The starting design is a helical minibinder of 82 residues that lays helices 1 and 3 against its target, a transcription regulator TrmB N-terminal domain-containing protein.

Target: MELGDLELAVLRALRSLGEASPGEIHRQVRRSRDVAYTSVTTTLYRLVDKGLVAVRRESSKRIRYRVREGAAYRKALEGMVGRLVDTFGGAAVSNLLPEGAGLGSGDRADLDRRIAERRKRERGHG

Starting binder: SRAEVLFETSRELSKHAELELPPAEAERHQRALREAMRELRAARGKDARRAILHALRVVLTTIMAVLKQIREEAEASGEDIN

Structure prediction before any mutation:
């Protein structure tokens, strides 16, 4: 999963603001980027659909957003590793990973399985 | 190419480091990425292979640091991290 430039700008604004309304987010993004309000709201919807942002409705007219922690961001980083494996080979990537890196022992084994499965699928057809 | 994948991954990864890591730690990793990419961009011949492996090591180190931070924050908040 790749983040577009506007998606990153919105996420950074949210992390700086914490929980915020679309208007607050738009004003924060405008400090560094000339974008329309509707571009920000469309981006927020997209980020919610991707599971990267949570929405909380205080009332029919008060909608708040915040950055959702956890698995979706982890999946993005794991996707980067997968692309590196595709490019450099599983042995090269595995040998260069730091010991005790933030993946547990089960995570290391799971990563190795994912690397092997990805290589098998890609060798199957062009 | 191998170099192009490293350049693209480095750009994407720098965004995640800025988003997830404490500011000082993010800056250290972002600096290491920039230096590795500069060396990779300039390298030729046998130096290119060494620069590629160095850049790959820096990229993987940064990925693992970001994943560690995500895990630590999820555990501190009590959130599910699967």
């Amino acid at each position: 999963m790749e983040l577009g430039d506007l998606e990153l700008a919105v996420l950074r604004a949210l992390r700086s603001l914490g929980e915020a309304s679309p208007g607050e987010i738009h004003r924060q993004v405008r400090r560094s980027r000339d974008v329309a309000y509707t571009s920000v709201t469309t981006t927020l919807y997209r980020l919610v659909d991707k599971g990267l942002v949570a929405v909380r409705r205080e009332s029919s007219k008060r909608i708040r957003y915040r950055v959702r922690e956890g698995a979706a961001y982890r999946k993005a980083l794991e996707g980067m590793v997968g692309r590196l494996v595709d490019t450099f080979g599983g042995a090269a990537v595995s040998n260069l990973l730091p010991e005790g890196a933030g993946l547990g022992s089960g995570d290391r084994a799971d990563l190795d399985r994912r690397i092997a499965e990805r290589r098998k699928r890609e060798r199957g057809h062009g | 190419s191998r170099a192009e994948v490293l350049f693209e991954t480095s750009r994407e990864l720098s965004k995640h480091a800025e988003l997830e890591l404490p500011p000082a730690e993010a800056e250290r990793h972002q600096r290491a990425l920039r230096e590795a990419m500069r060396e990779l961009r300039a390298a030729r011949g046998k130096d290119a292979r060494r620069a590629i492996l160095h850049a790959l090591r820096v990229v993987l180190t940064t990925i693992m640091a970001v994943l560690k931070q995500i895990r630590e924050e999820a555990e501190a908040s009590g959130e599910d991290i699967n």

Binder helix 3 presses nonpolar side chains onto target L77, M80, L84, F88, L96 and L97. Helix 1 shares part of this surface and forms salt bridges with target R83, D5, R12 and R15. All structures and binding outcomes here are predictions from a modeled interface, not measurements. Each mutant is compared with the reference, the best design so far, and mutations always name binder residues.

## Mutant 1

V5A/L6A/L13R alters residues resting on target T87, F88 and M80, respectively. Predicted affinity decreases sharply, and the binder can no longer be placed reliably. Trimming two nonpolar contacts while putting a charge beside methionine probably undermines helix 1's hold.

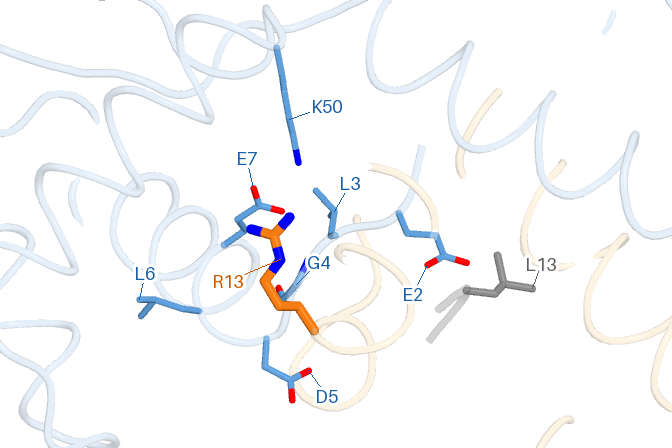
L13R overlaid on the earlier pose near target E2, L3 and D5, with the old side chain gray, the new one orange and target residues blue. Each close-up shows one of several predicted models, with close polar atoms joined by dashes; some don't hold up in repeat predictions, and the text doesn't count them.

## Mutant 2

E79D/D80P/I81L changes the binder's tail, where E79 grazes target E69, I81 grazes target R74 and D80 has no lasting partner. Predicted affinity is essentially unchanged. The tail still makes little contact, which may explain its tolerance.

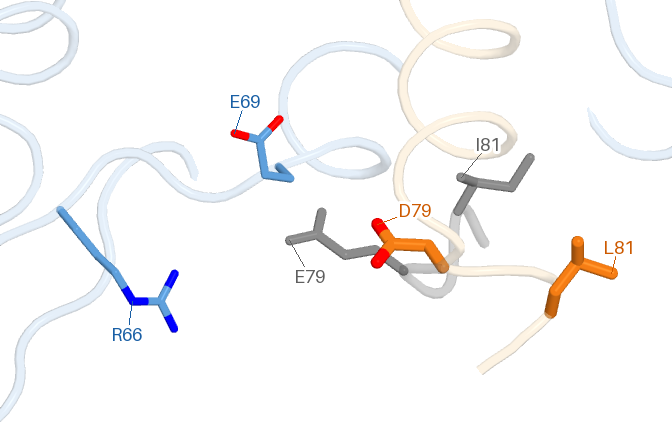
E79D and I81L with target R66 and E69.

## Mutant 3

E12K/R71I/E79Q replaces the salt-bridge partners of target R83 and D107, plus the residue grazing target E69. The complex is predicted to be about as stable as before. K12 faces the like charge of target R83, while I71 rests on target D107. New tail contacts, including a hydrogen bond from N82 to target R74, may offset the lost bridges.

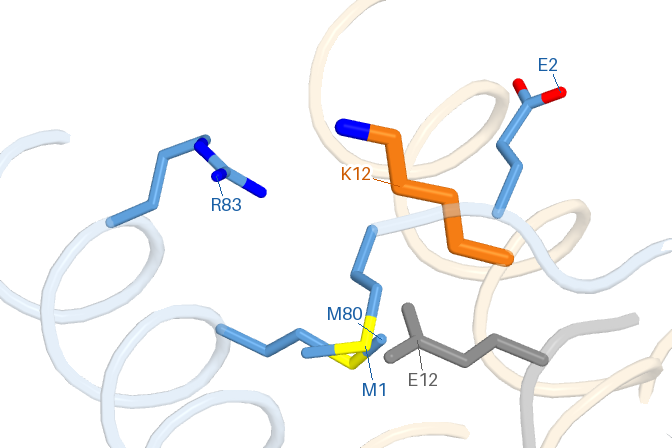
E12K with target E2, M80 and R83.

## Mutant 4

In R2E/E12D/L60K, the original R2 touches target T87 and F88, E12 pairs with target R83, and L60 nestles among target L84, V93, L96 and L97. The mutations are predicted to destabilize the complex greatly. E2 and D12 keep those partners, but K60 retains only target L96 and bonds to the backbone of target A92. A charge in this hydrophobic patch is the likeliest cost.

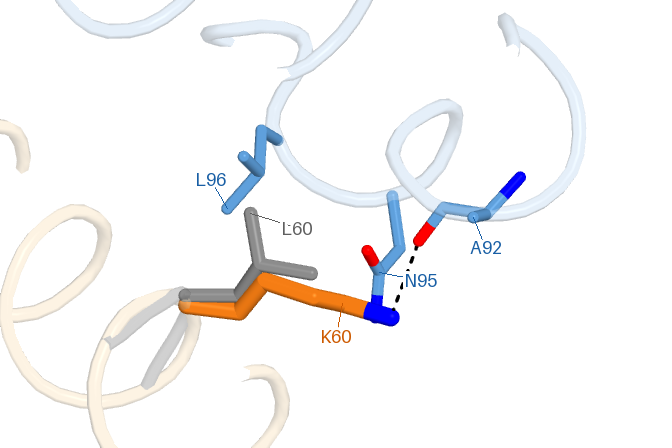
L60K near target A92, N95 and L96, with the old binder overlaid on the new pose.

## Mutant 5

R2Q/E79D/I81L pairs two mutations in the loosely attached tail with one beside target T87 and F88. Predicted affinity increases, and this becomes the reference. Q2 keeps both contacts, V5 reaches target R83, and R11 pairs with target E2. Because the tail mutations were neutral alongside D80P, R2Q is the probable contributor, though it is not tested alone.

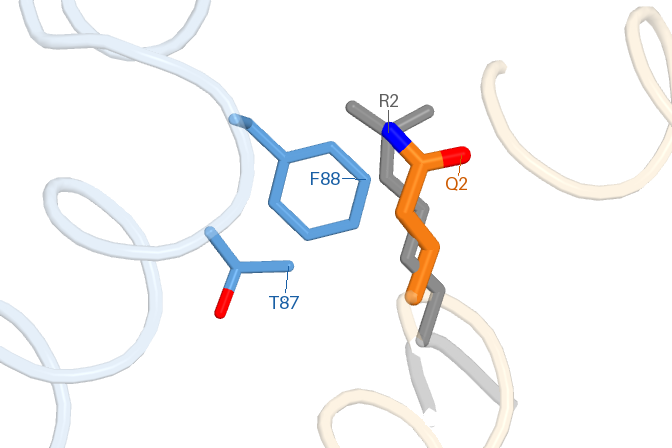
R2Q with target T87 and F88.

## Mutant 6

E12Q/E73D/D79E alters the glutamates paired with target R83 and R15, and reverts a free tail position. Predicted affinity decreases steeply. Both bridges vanish, as does the one from R11 to target E2, although Q12 bonds to the backbone of target L3. The losses may add up, but the contacts single out no cause.

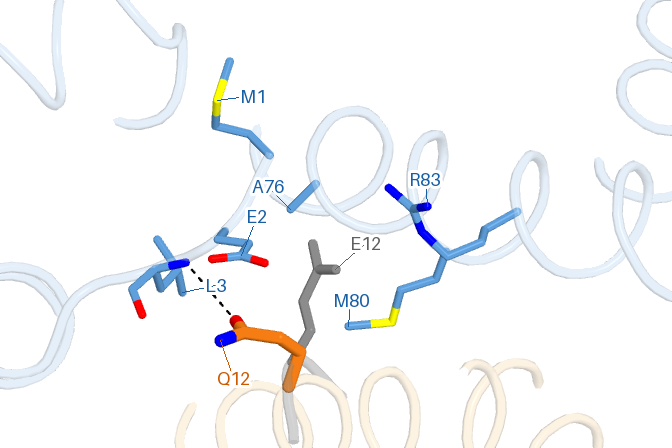
E12Q with target E2, L3 and R83.

## Mutant 7

E18R/L56I/E73A changes the partners of target R12 and R15, and a leucine lying on target F88 and L96. This is predicted to destabilize the complex. I56 keeps both contacts, whereas R18 and A73 disengage. Arginine at 18 plausibly turns attraction to target R12 into repulsion.

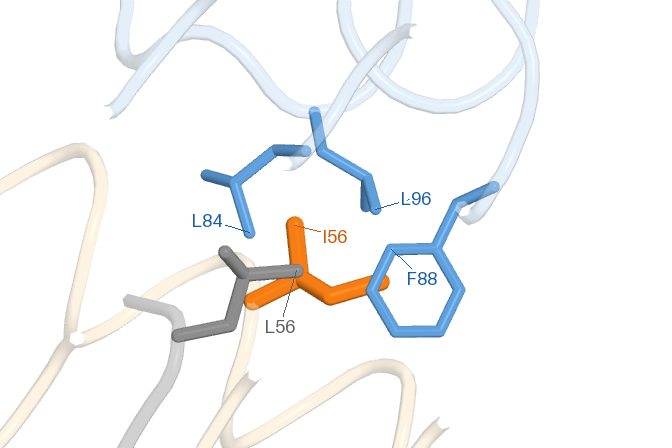
L56I with target L84, F88 and L96.

## Mutant 8

L53M/L56A/L60G replaces three helix 3 leucines around target L96: L53 skims it, L56 also covers target F88, and L60 also covers target V93 and L97. A large decrease in predicted affinity follows. M53 stays peripheral, A56 loses target F88, and G60 hardly reaches anything. The patch probably needs more bulk, and glycine may also weaken the helix.

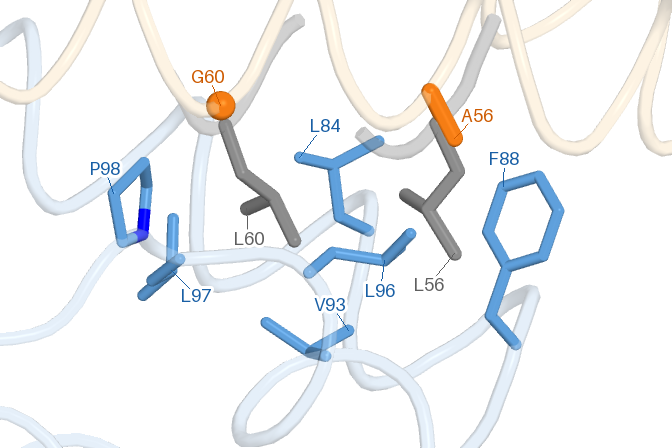
L60G and L56A with target F88, V93, L96 and L97.

## Mutant 9

Q2I/T9Y/K15Y runs along helix 1, where Q2 touches target T87 and F88, T9 touches target M80, and K15 pairs with target E2 and D5. Predicted affinity decreases markedly. I2 keeps its partners and both tyrosines find more, with Y15 reaching target E7, K50 and L52. However, K15's salt bridges disappear, along with those of binder R11 and E12, suggesting that the rings displace the helix.

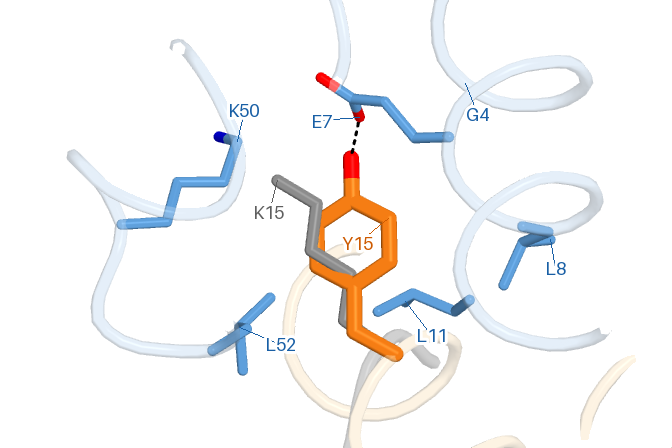
K15Y near target E7, L8, K50 and L52, with the old binder overlaid on the new pose.

## Mutant 10

H16Y/E27R/L67M changes a histidine among target L3, A72, Y73 and A76, a helix 2 residue outside the interface, and a leucine on target L77. Predicted affinity decreases. R27 stays free and M67 keeps its partner, while Y16 bonds to the backbone of target M1. Binder V5 and R11 lose contacts, so the larger ring may unsettle helix 1.

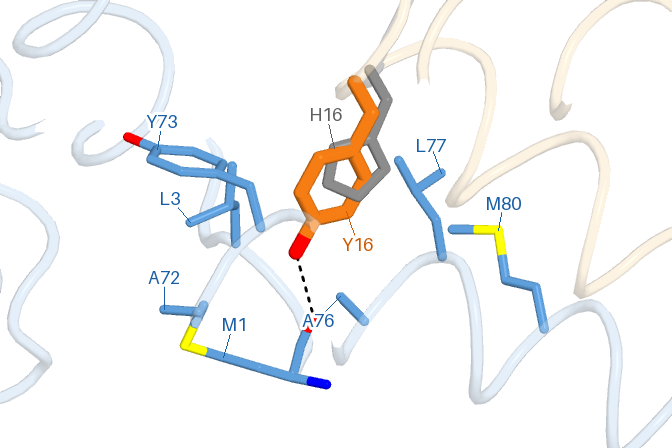
H16Y with target M1, L3, Y73 and M80.

## Mutant 11

In L6Y/V59R/M64F, the original L6 lies on target F88, V59 brushes target L84, and M64 sits among target L97, P98, L103 and L111. The set is predicted to destabilize the complex severely, and no dependable binding arrangement emerges. Crowding by the rings or a charge near nonpolar surface could be responsible.

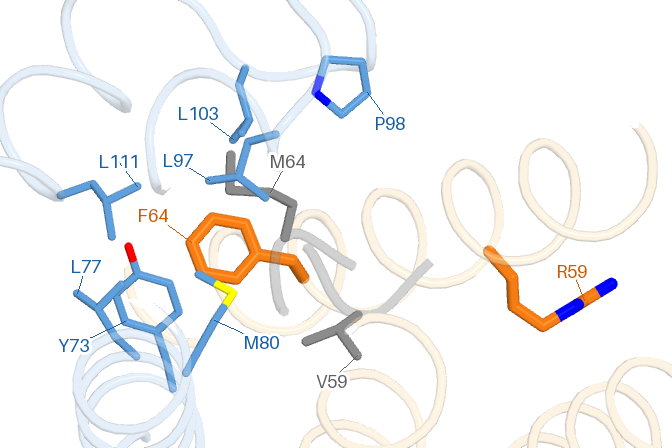
M64F and V59R with target M80, L97, P98 and L111.

## Mutant 12

H16I/E18N/E20S replaces the histidine beside target L3 and Y73, and the glutamates paired with target R12 and R15. The result is a decrease in predicted affinity. I16 holds only target Y73, and both bridges are gone. Neutral side chains probably complement these arginines less well.

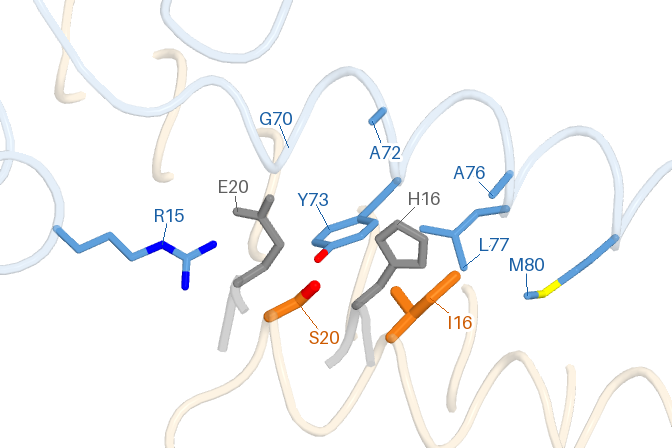
H16I and E20S with target R15, Y73 and A76.

## Mutant 13

L56D/M64V/E73M alters the leucine on target F88 and L96, the methionine by target L97 and P98, and a partner of target R15. Predicted affinity decreases greatly. All three replacements make only glancing contact. Aspartate likely suits the oily surface poorly, and valine seems too short to replace methionine.

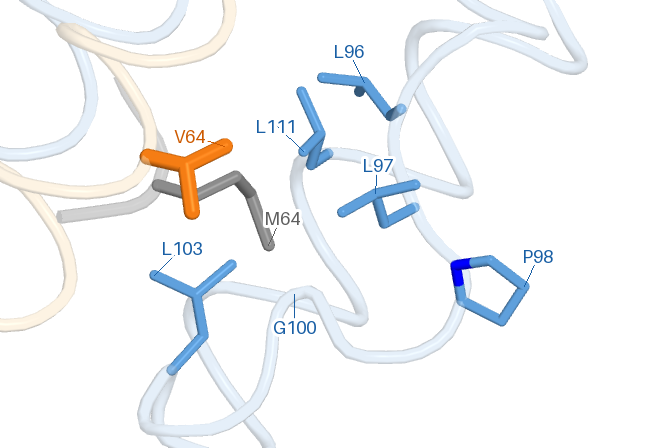
M64V with target L97, P98, L103 and L111.

## Mutant 14

T9V/E18A/V66H changes residues touching target M80, R12 and Y73, respectively. Together they are predicted to destabilize the complex strongly. V9 keeps its contact and H66 hydrogen-bonds to target Y73, but A18 disengages and K15 loses target D5 and L8. One new hydrogen bond apparently cannot repay helix 1's weakened charge pairing.

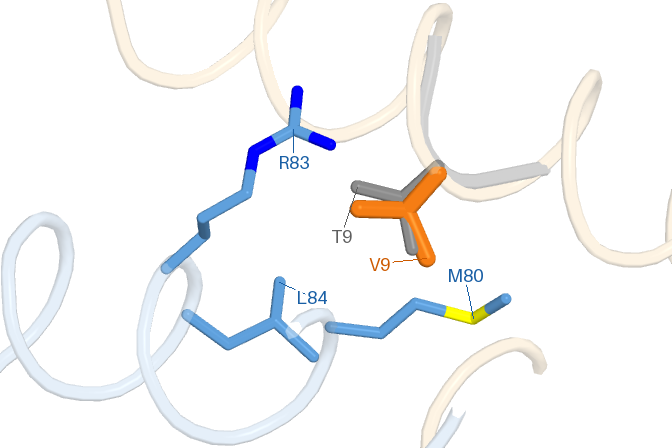
T9V near target M80, R83 and L84, with the old binder overlaid on the new pose.

## Mutant 15

E12N/L67M/E73N replaces the glutamates paired with target R83 and R15, and the leucine on target L77. The combination is predicted to stabilize the complex and becomes the reference. N12 bonds to the backbone of target M1 and L3, M67 extends to target R74 and L111, and N73 meets target E69 without the former charge repulsion.

Any of these could help, and neither lost bridge appears essential. Glutamine at 12 reached the backbone only at target L3, so the shorter amide may fit better. L67M gained no partners in mutant 10, suggesting that its role depends on its neighbors.

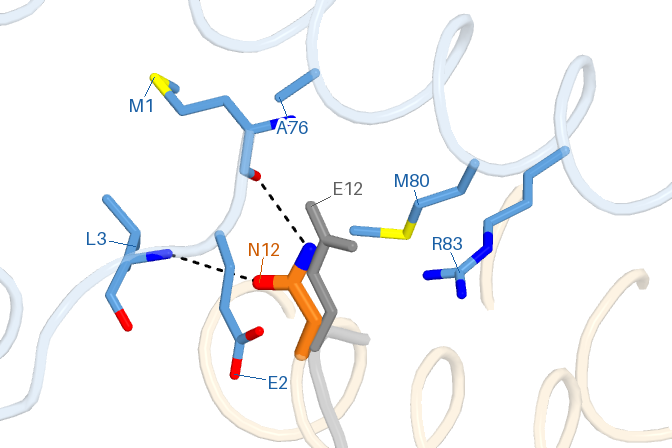
E12N with target M1, E2, L3 and M80.

## Mutant 16

In H16I/I70V/D80P, the original H16 touches target L3, L77 and M80, I70 touches target G70, Y73, R74 and L77, and D80 skims target E69 and A71. Predicted affinity decreases substantially. I16 keeps only target L3, V70 loses target R74 and L77, and P80 is free. Thinner packing around target L77 is a plausible cause.

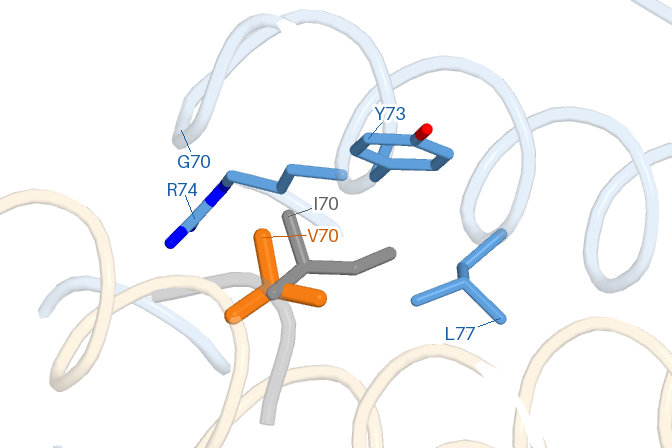
I70V with target G70, Y73, R74 and L77.

## What the target favors

Mutant 15 is the best design overall. It carries R2Q/E12N/L67M/E73N/E79D/I81L, with a confidently modeled interface and much higher predicted affinity than the start.

Final binder: SQAEVLFETSRNLSKHAELELPPAEAERHQRALREAMRELRAARGKDARRAILHALRVVLTTIMAVMKQIRENAEASGDDLN

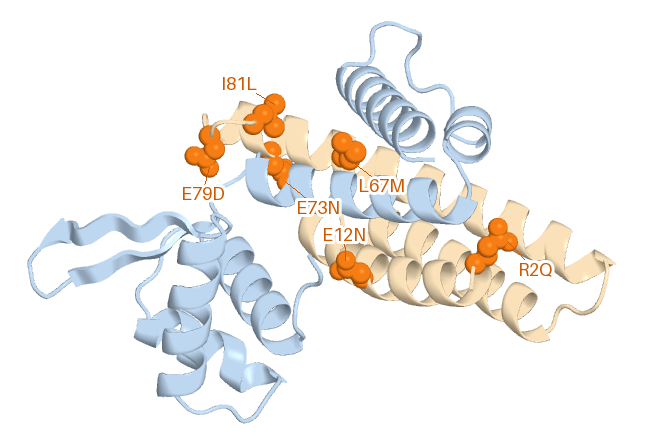
The final complex, with the target pale blue, the binder pale orange and side chains that differ from the start as orange spheres.

Because mutations come in groups, preferences at single positions remain inferences. The predictions favor sizable aliphatic side chains along binder helix 3: leucines at 56 and 60, isoleucines at 63 and 70, and flexible methionines at 64 and 67. On helix 1 they favor nonpolar L6 and L13, histidine at 16, and complementary charges at K15, E18 and E20, facing target D5, R12 and R15. Neutral amides suit binder positions 2, 12 and 73, and the tail tolerates variation.

The predictions disfavor charging or shortening the central hydrophobic residues, removing the acid at binder position 18, and introducing large aromatic rings into the interface, even where they add contacts.